# Editing a nanobody against phosphoribosylpyrophosphate synthetase

The target was phosphoribosylpyrophosphate synthetase from Phaeodactylibacter.

Target sequence: MKLNQYTSVAHATQALRKRGFKDDFKLEDKKWMRNLSNKKKYKSGDMSIVEYHRFEGMSNPSDLSILFAVETHSGDKGIIVSSYGIYADMDLVEFLDKVRVKERASA

Starting nanobody, numbered sequentially: QVQLVESGGGLVQPGGSLRLSCAASGFTFSKDTMYWVRQPPGKGLEWVSGIFPSGRITIYADSVEGRFTIIRDNDKKMVYLQMTSLKTEDTAVYYCAKGDDIREIFENGYEGQGTQVTVSS

Backbone model:
């Protein structure tokens, strides 16, 4: 079970960066996830989701953000933040749906 | 001609459980995100839960986290909402929605019956 322990996207980002998830990624051409720090690009099969956390919008609880902590098979680690719910980025959803989610024992 | 048919609603006491079903047809179900939304009496639509196409990633509104579970069966083209520990504030008409329609539904309204859930003593 993945209960969200963070109060905001900013809080989670800061904590995850201290845990080594410090690179920023950007989806390009609907199929390549580019690491902006080293310019390498990855397909969904080259990455794993280590954990993810959702956050509700401050003004409207139906506005959601999901923060994904990801790692690549080559050892890059970083964060992807996506709008979800009403304002979902469906290209990003499609990409991430193909990425392996690491299963962890319940905390 | 996309069709989403909700069922499984009913009258239940606080603390009770229900399982809602949504039967889907007319689109490539396994490639779309599915959502549950609800409309409480006298209120607008609320987003409740979402599930990614493979079913591996699920998300929930804070108000239902830990109590509701969204599940999909891509072979049967079904989405379910397992609701437990129901509260009076969960009283609403519940609707199933596909991902690429969700913005239009919140802007222009839902066209369908939904399934009524009433949580009352």
């Amino acid at each position: 079970m993945k209960l969200n322990q963070y109060t905001s996207v900013a809080h989670a980002t800061q904590a995850l960066r201290k845990r080594g998830f410090k690179d920023d990624f950007k989806l390009e051409d609907k199929k390549w996830m580019r690491n902006l720090s080293n310019k390498k690009k990855y397909k969904s099969g080259d990455m794993s989701i280590v954990e993810y956390h959702r956050f509700e919008g401050m003004s409207n609880p139906s506005d959601l953000s999901i923060l994904f902590a990801v790692e690549t098979h080559s050892g890059d680690k970083g964060i992807i933040v996506s709008s979800y719910g009403i304002y979902a980025d469906m290209d990003l959803v499609e990409f991430l749906d193909k990425v392996r989610v690491k299963e962890r024992a319940s905390a | 001609q996309v069709q989403l048919v909700e069922s499984g609603g009913g009258l239940v006491q606080p603390g009770g459980s229900l399982r809602l079903s949504c039967a889907a047809s007319g689109f490539t179900f396994s490639k779309d995100t599915m959502y549950w939304v609800r409309q409480p009496p006298g209120k607008g639509l609320e987003w409740v839960s979402g599930i990614f196409p493979s079913g591996r990633i699920t998300i929930y509104a804070d108000s239902v986290e830990g109590r509701f579970t969204i599940i999909r069966d891509n072979d049967k083209k079904m989405v379910y909402l397992q609701m437990t520990s129901l509260k009076t504030e969960d009283t609403a008409v519940y609707y199933c929605a596909k991902g690429d329609d969700i913005r239009e539904i919140f802007e222009n309204g839902y066209e369908g019956q939904g399934t009524q859930v009433t949580v009352s003593s």

All structures and binding outcomes here are computed predictions, untested by experiment.

## Binder position 52 and its neighbors

The first variant changed the binder's phenylalanine 52, arginine 56 and arginine 103 to leucine. Phe52 had nestled against target Ile66, Phe68, Tyr84, Val93 and Asp97, Arg56 had hydrogen-bonded to that aspartate's backbone, and Arg103 had touched target Tyr87. Together the edits severely impaired predicted binding. No reliable pose emerged, and no single edit could be blamed.

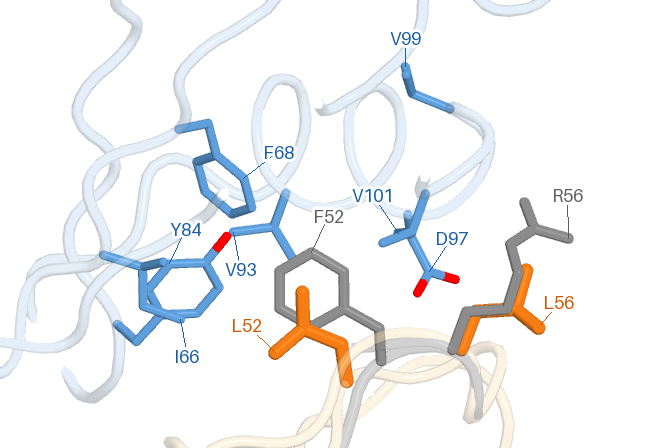
Phenylalanine 52 and arginine 56 to leucine, with old side chains gray, new ones orange, and target residues, including Phe68 and Asp97, blue. These views use one predicted model apiece and draw its polar contacts as dashes; the text follows the consensus of the predictions, so the two can differ.

The next variant changed only phenylalanine 52 to arginine, removing the ring from that same patch. It was predicted to bind far worse and found no convincing placement. A charge was probably costly to bury among mostly hydrophobic residues.

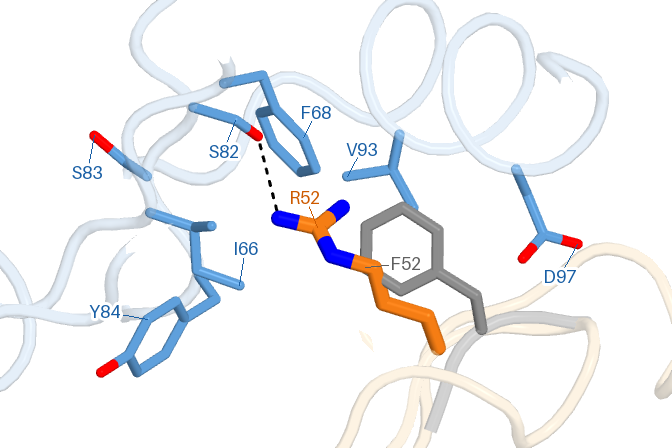
Phenylalanine 52 to arginine near target Ile66, Phe68 and Val93.

Phenylalanine 52 to histidine came with serine 54 to asparagine and isoleucine 59 to phenylalanine. Ser54 had hydrogen-bonded to target Asp97, and Ile59 had rested against target Ile66 and Tyr84. The combination worsened modelled binding. Its pose was uncertain; histidine may have been too polar, though either companion edit could have contributed.

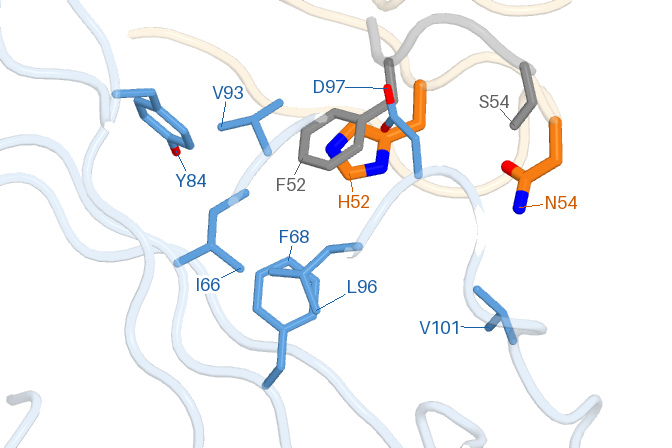
Phenylalanine 52 to histidine and serine 54 to asparagine near target Phe68 and Asp97.

Another variant combined glycine 50 to tyrosine, proline 53 to lysine and isoleucine 59 to valine. On the target, Gly50 had grazed Tyr84, Pro53 had met Asp97, and Ile59 had touched Ile66 and Tyr84. These edits greatly impaired predicted binding, so the starting nanobody remained the working design. Without a dependable pose, crowding by the new tyrosine was only a guess.

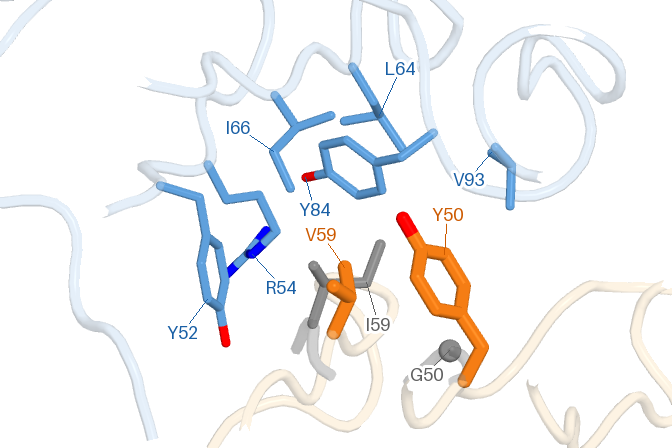
Isoleucine 59 to valine and glycine 50 to tyrosine near target Ile66 and Tyr84.

## The binder's third loop and the central patch

Phenylalanine 106 to proline replaced a ring that only brushed target Ser62. This variant was predicted to bind about the same and was set aside. Proline made no lasting contact, and the binder lost its touches on target Val101 and Ile86, which apparently mattered little.

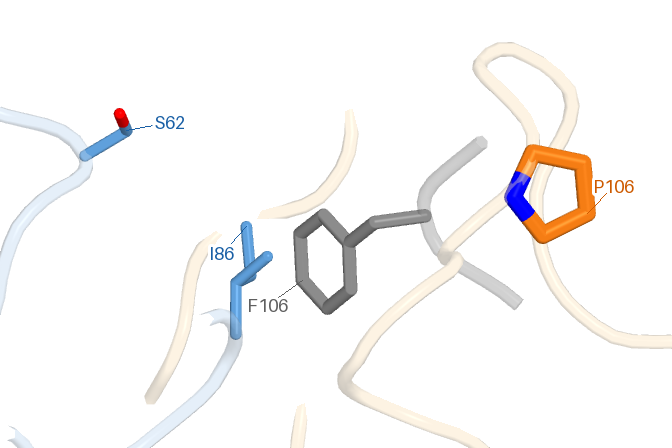
Phenylalanine 106 to proline near target Ser62 and Ile86.

Next came isoleucine 102 to threonine, where the old side chain had leaned on target Ile86. The edit left predicted binding essentially alone and was not kept. Thr102 met target Gly85, and binder Ile51 gained a backbone hydrogen bond to target Tyr84, perhaps an even trade.

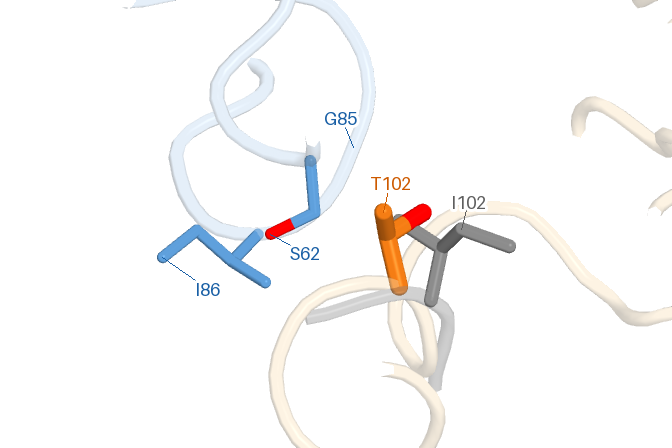
Isoleucine 102 to threonine near target Gly85 and Ile86, with the old binder overlaid on the new pose.

Threonine 33 to proline, phenylalanine 52 to tryptophan and isoleucine 102 to leucine were tried together. The old residues had touched the target's Tyr84, its Phe68 patch and its Ile86, respectively. The trio improved predicted binding and entered the working design. Pro33 reached target Met90, Trp52 kept the old ring's partners and added target Leu96, and Leu102 had no stable partner. The larger ring plausibly filled the patch better, but its effect was not isolated.

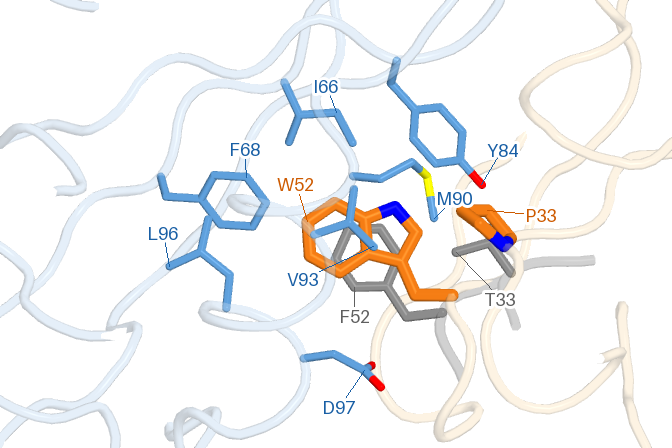
Phenylalanine 52 to tryptophan and threonine 33 to proline near target Phe68, Met90 and Leu96.

The following variant changed threonine 58 to isoleucine, aspartate 101 to glutamate and isoleucine 105 to valine. Only Thr58 had held a consistent contact, a backbone hydrogen bond to target Tyr52. The variant was predicted to bind better, and all three edits were kept. That bond persisted, the other two positions stayed unengaged, and binder Trp52 lost contact with target Tyr84, so the contacts did not explain the gain.

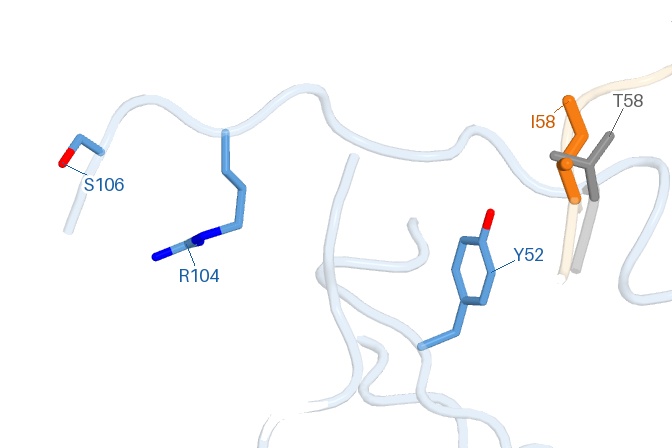
Threonine 58 to isoleucine near target Tyr52.

Two reversions, tryptophan 52 to phenylalanine and isoleucine 58 to threonine, accompanied arginine 56 to lysine. Trp52 had covered the hydrophobic patch, while Ile58 and Arg56 had bonded to target Tyr52 and Asp97, respectively. The set worsened modelled binding and was dropped. Thr58 kept its backbone bond, but Phe52 traded target Leu96 for Tyr84, and both Lys56 and binder Ser54 lacked the earlier bonds to the backbone of target Asp97. The smaller ring or the lost bonds could have been responsible.

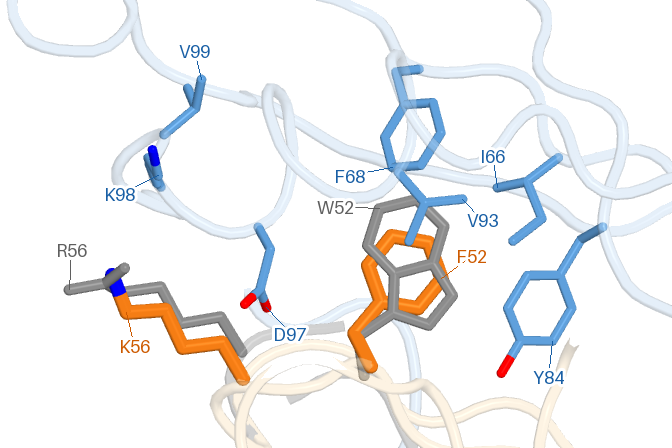
Tryptophan 52 to phenylalanine and arginine 56 to lysine near target Phe68, Asp97 and Lys98.

## In and around the binder's first two loops

Tyrosine 35 to leucine replaced a residue that had initially touched target Tyr84 and Gly85 but by now had no regular partner. The edit improved predicted binding and was carried forward. Leu35 and binder Pro33 both met target Tyr84, and binder Trp47 gained a hydrogen bond to target Glu56. The smaller side chain may have let the surfaces settle closer.

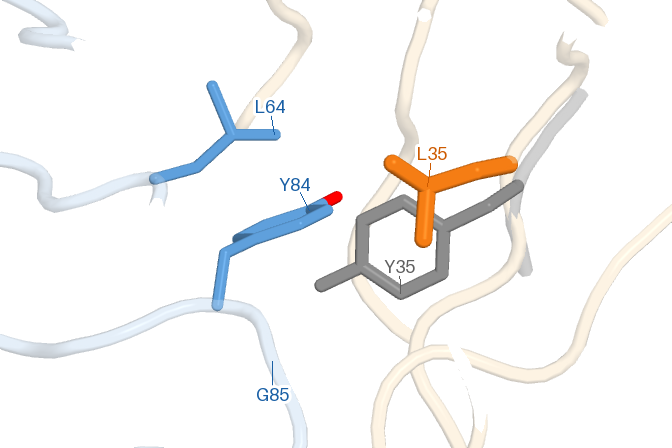
Tyrosine 35 to leucine near target Leu64, Tyr84 and Gly85.

Proline 53 to glycine removed a ring lying against target Asp97. This variant was expected to bind about equally well, and proline stayed. Glycine formed a backbone hydrogen bond to the same aspartate, possibly offsetting the lost packing.

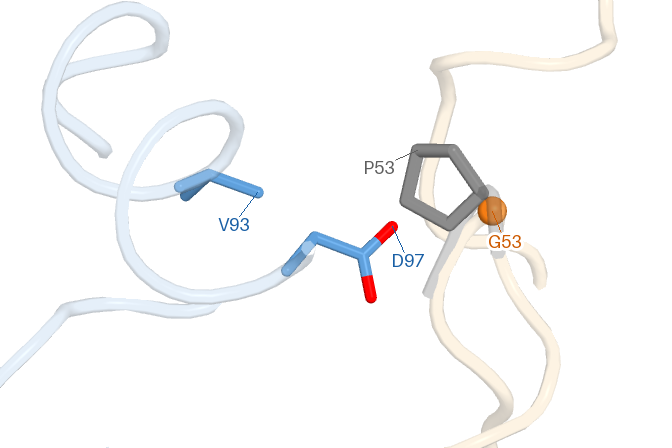
Proline 53 to glycine near target Val93 and Asp97.

Then came isoleucine 59 to methionine, at a site touching target Arg54, Ile66 and Tyr84. It weakened predicted binding and was discarded. Met59 kept the first two partners but lost the tyrosine, and binder Trp47 lost its hold on target Glu56. A compact, branched side chain probably supported this region better.

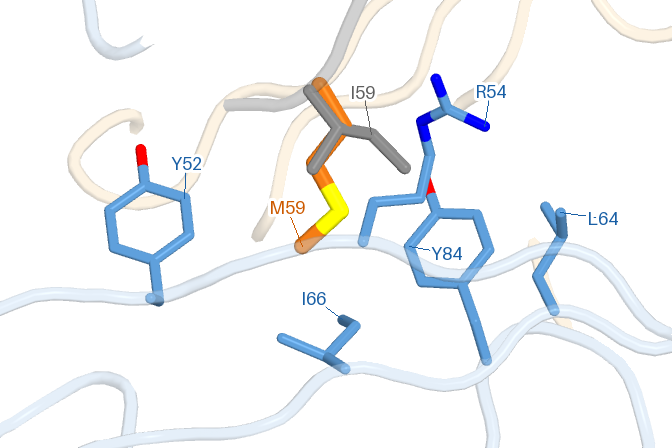
Isoleucine 59 to methionine near target Arg54, Ile66 and Tyr84.

Aspartate 32 to tyrosine altered a residue that scarcely reached target Met90. The edit improved computed binding and joined the working design. Tyr32 lay against that methionine, while binder Pro33 and Leu35 switched from target Tyr84 to Tyr87. An aromatic face likely suited the nonpolar, sulfur-bearing side chain better than a carboxylate had.

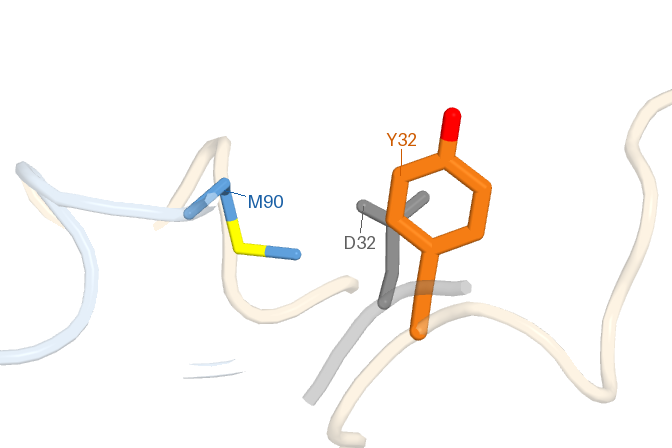
Aspartate 32 to tyrosine beside target Met90.

## The flanks of the central patch

Aspartate 100 to glycine removed another side chain resting on target Met90. This variant was predicted to bind worse. Gly100 merely skimmed target Tyr84 and Gly85, and binder Pro33 and Leu35 lost target Tyr87. The aspartate may have both supplied packing and steadied its loop.

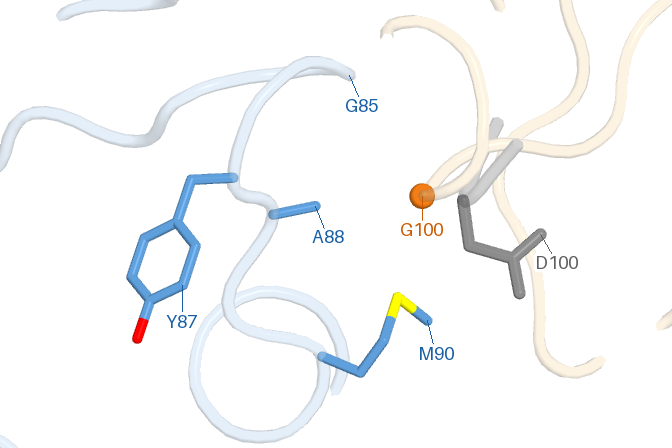
Aspartate 100 to glycine near target Gly85, Tyr87 and Met90.

Leucine 35 to methionine, arginine 103 to glutamine and phenylalanine 106 to serine came together. Leu35 had touched target Tyr87, Arg103 had formed a salt bridge with target Asp63, and Phe106 had covered target Pro61 and Ser62. The combination sharply worsened predicted binding. Met35 moved to target Tyr84, Gln103 disengaged, and Ser106 hardly reached target Pro61. Losing the charge pair was a plausible cause, particularly as replacing Phe106 had been tolerated in an earlier design, but the edits were not separated.

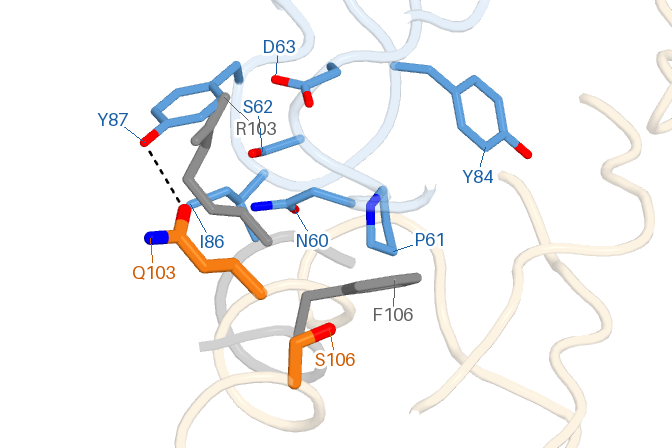
Phenylalanine 106 to serine and arginine 103 to glutamine near target Pro61, Ser62 and Asp63.

Proline 33 to glutamate replaced a ring tucked against target Tyr87, Met90 and Val93. The edit impaired modelled binding. Glu33 hydrogen-bonded to target Tyr84, but the pose shifted, parting binder Tyr32 from target Met90 and binder Leu35 from target Tyr87. This nonpolar niche probably accommodated a charge poorly.

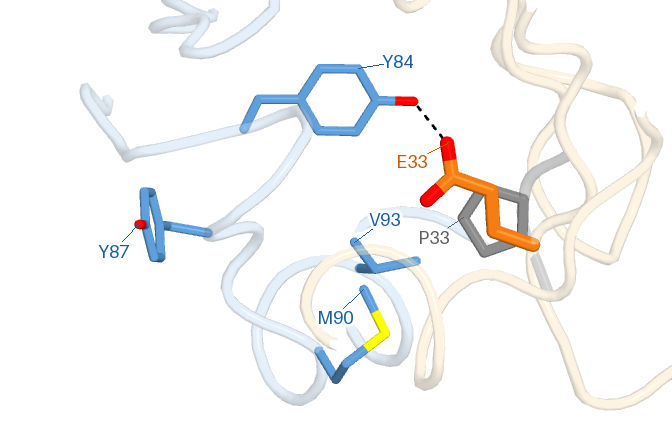
Proline 33 to glutamate near target Tyr84, Tyr87 and Met90.

Isoleucine 59 to glutamate changed a residue that now leaned only on target Arg54. The variant was predicted to bind worse. Glu59 gained a salt bridge to that arginine and touched target Ile66, while binder Trp47 lost packing against target Glu56. The bridge may not have repaid the cost of shedding water, and glutamate, like methionine, lacked isoleucine's compact shape.

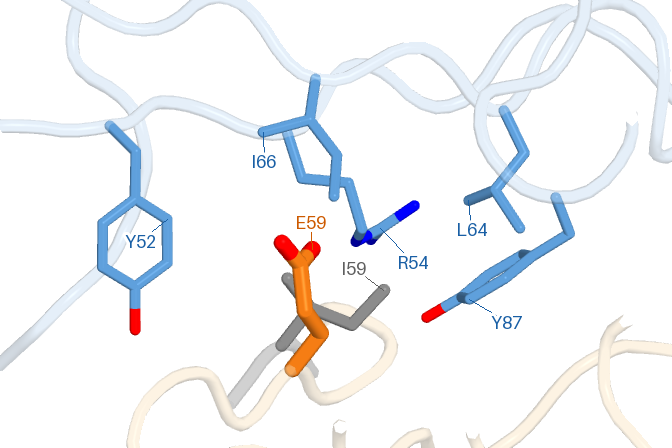
Isoleucine 59 to glutamate near target Arg54 and Ile66.

## The whole interface

The best design was the working design established by aspartate 32 to tyrosine. It carried Tyr32, Pro33, Leu35, Trp52, Ile58, Glu101, Leu102 and Val105, and was predicted to bind far better than the start, with moderate confidence in its modelled interface.

Final sequence: QVQLVESGGGLVQPGGSLRLSCAASGFTFSKYPMLWVRQPPGKGLEWVSGIWPSGRIIIYADSVEGRFTIIRDNDKKMVYLQMTSLKTEDTAVYYCAKGDELREVFENGYEGQGTQVTVSS

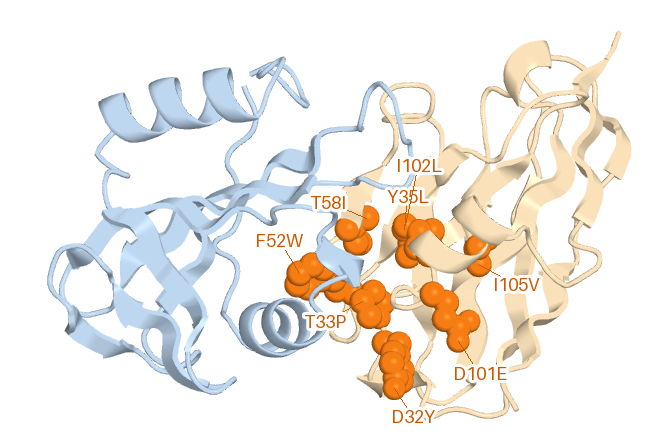
The final complex, with the target pale blue, the binder pale orange, and side chains differing from the start as orange spheres.

The predictions favored a large aromatic residue at binder position 52, against the target's Ile66, Phe68, Val93 and Leu96. Beside it, they favored an aromatic ring at 32 and modest nonpolar residues at 33 and 35, facing the target's Met90 and Tyr87, with aspartate retained at 100 and branched isoleucine at 59.

The favored design surrounded this core with polar contacts. Binder Ser54 and Arg56 held target Asp97, the backbone at binder positions 58 and 60 bonded to target Tyr52 and Arg54, and binder Asp62 and Arg103 paired with target Arg54 and Asp63, although none of these was tested alone. The predictions argued against arginine at binder position 52, glutamate at 33, glycine at 100, and flexible replacements at 59, even one that offered a new salt bridge.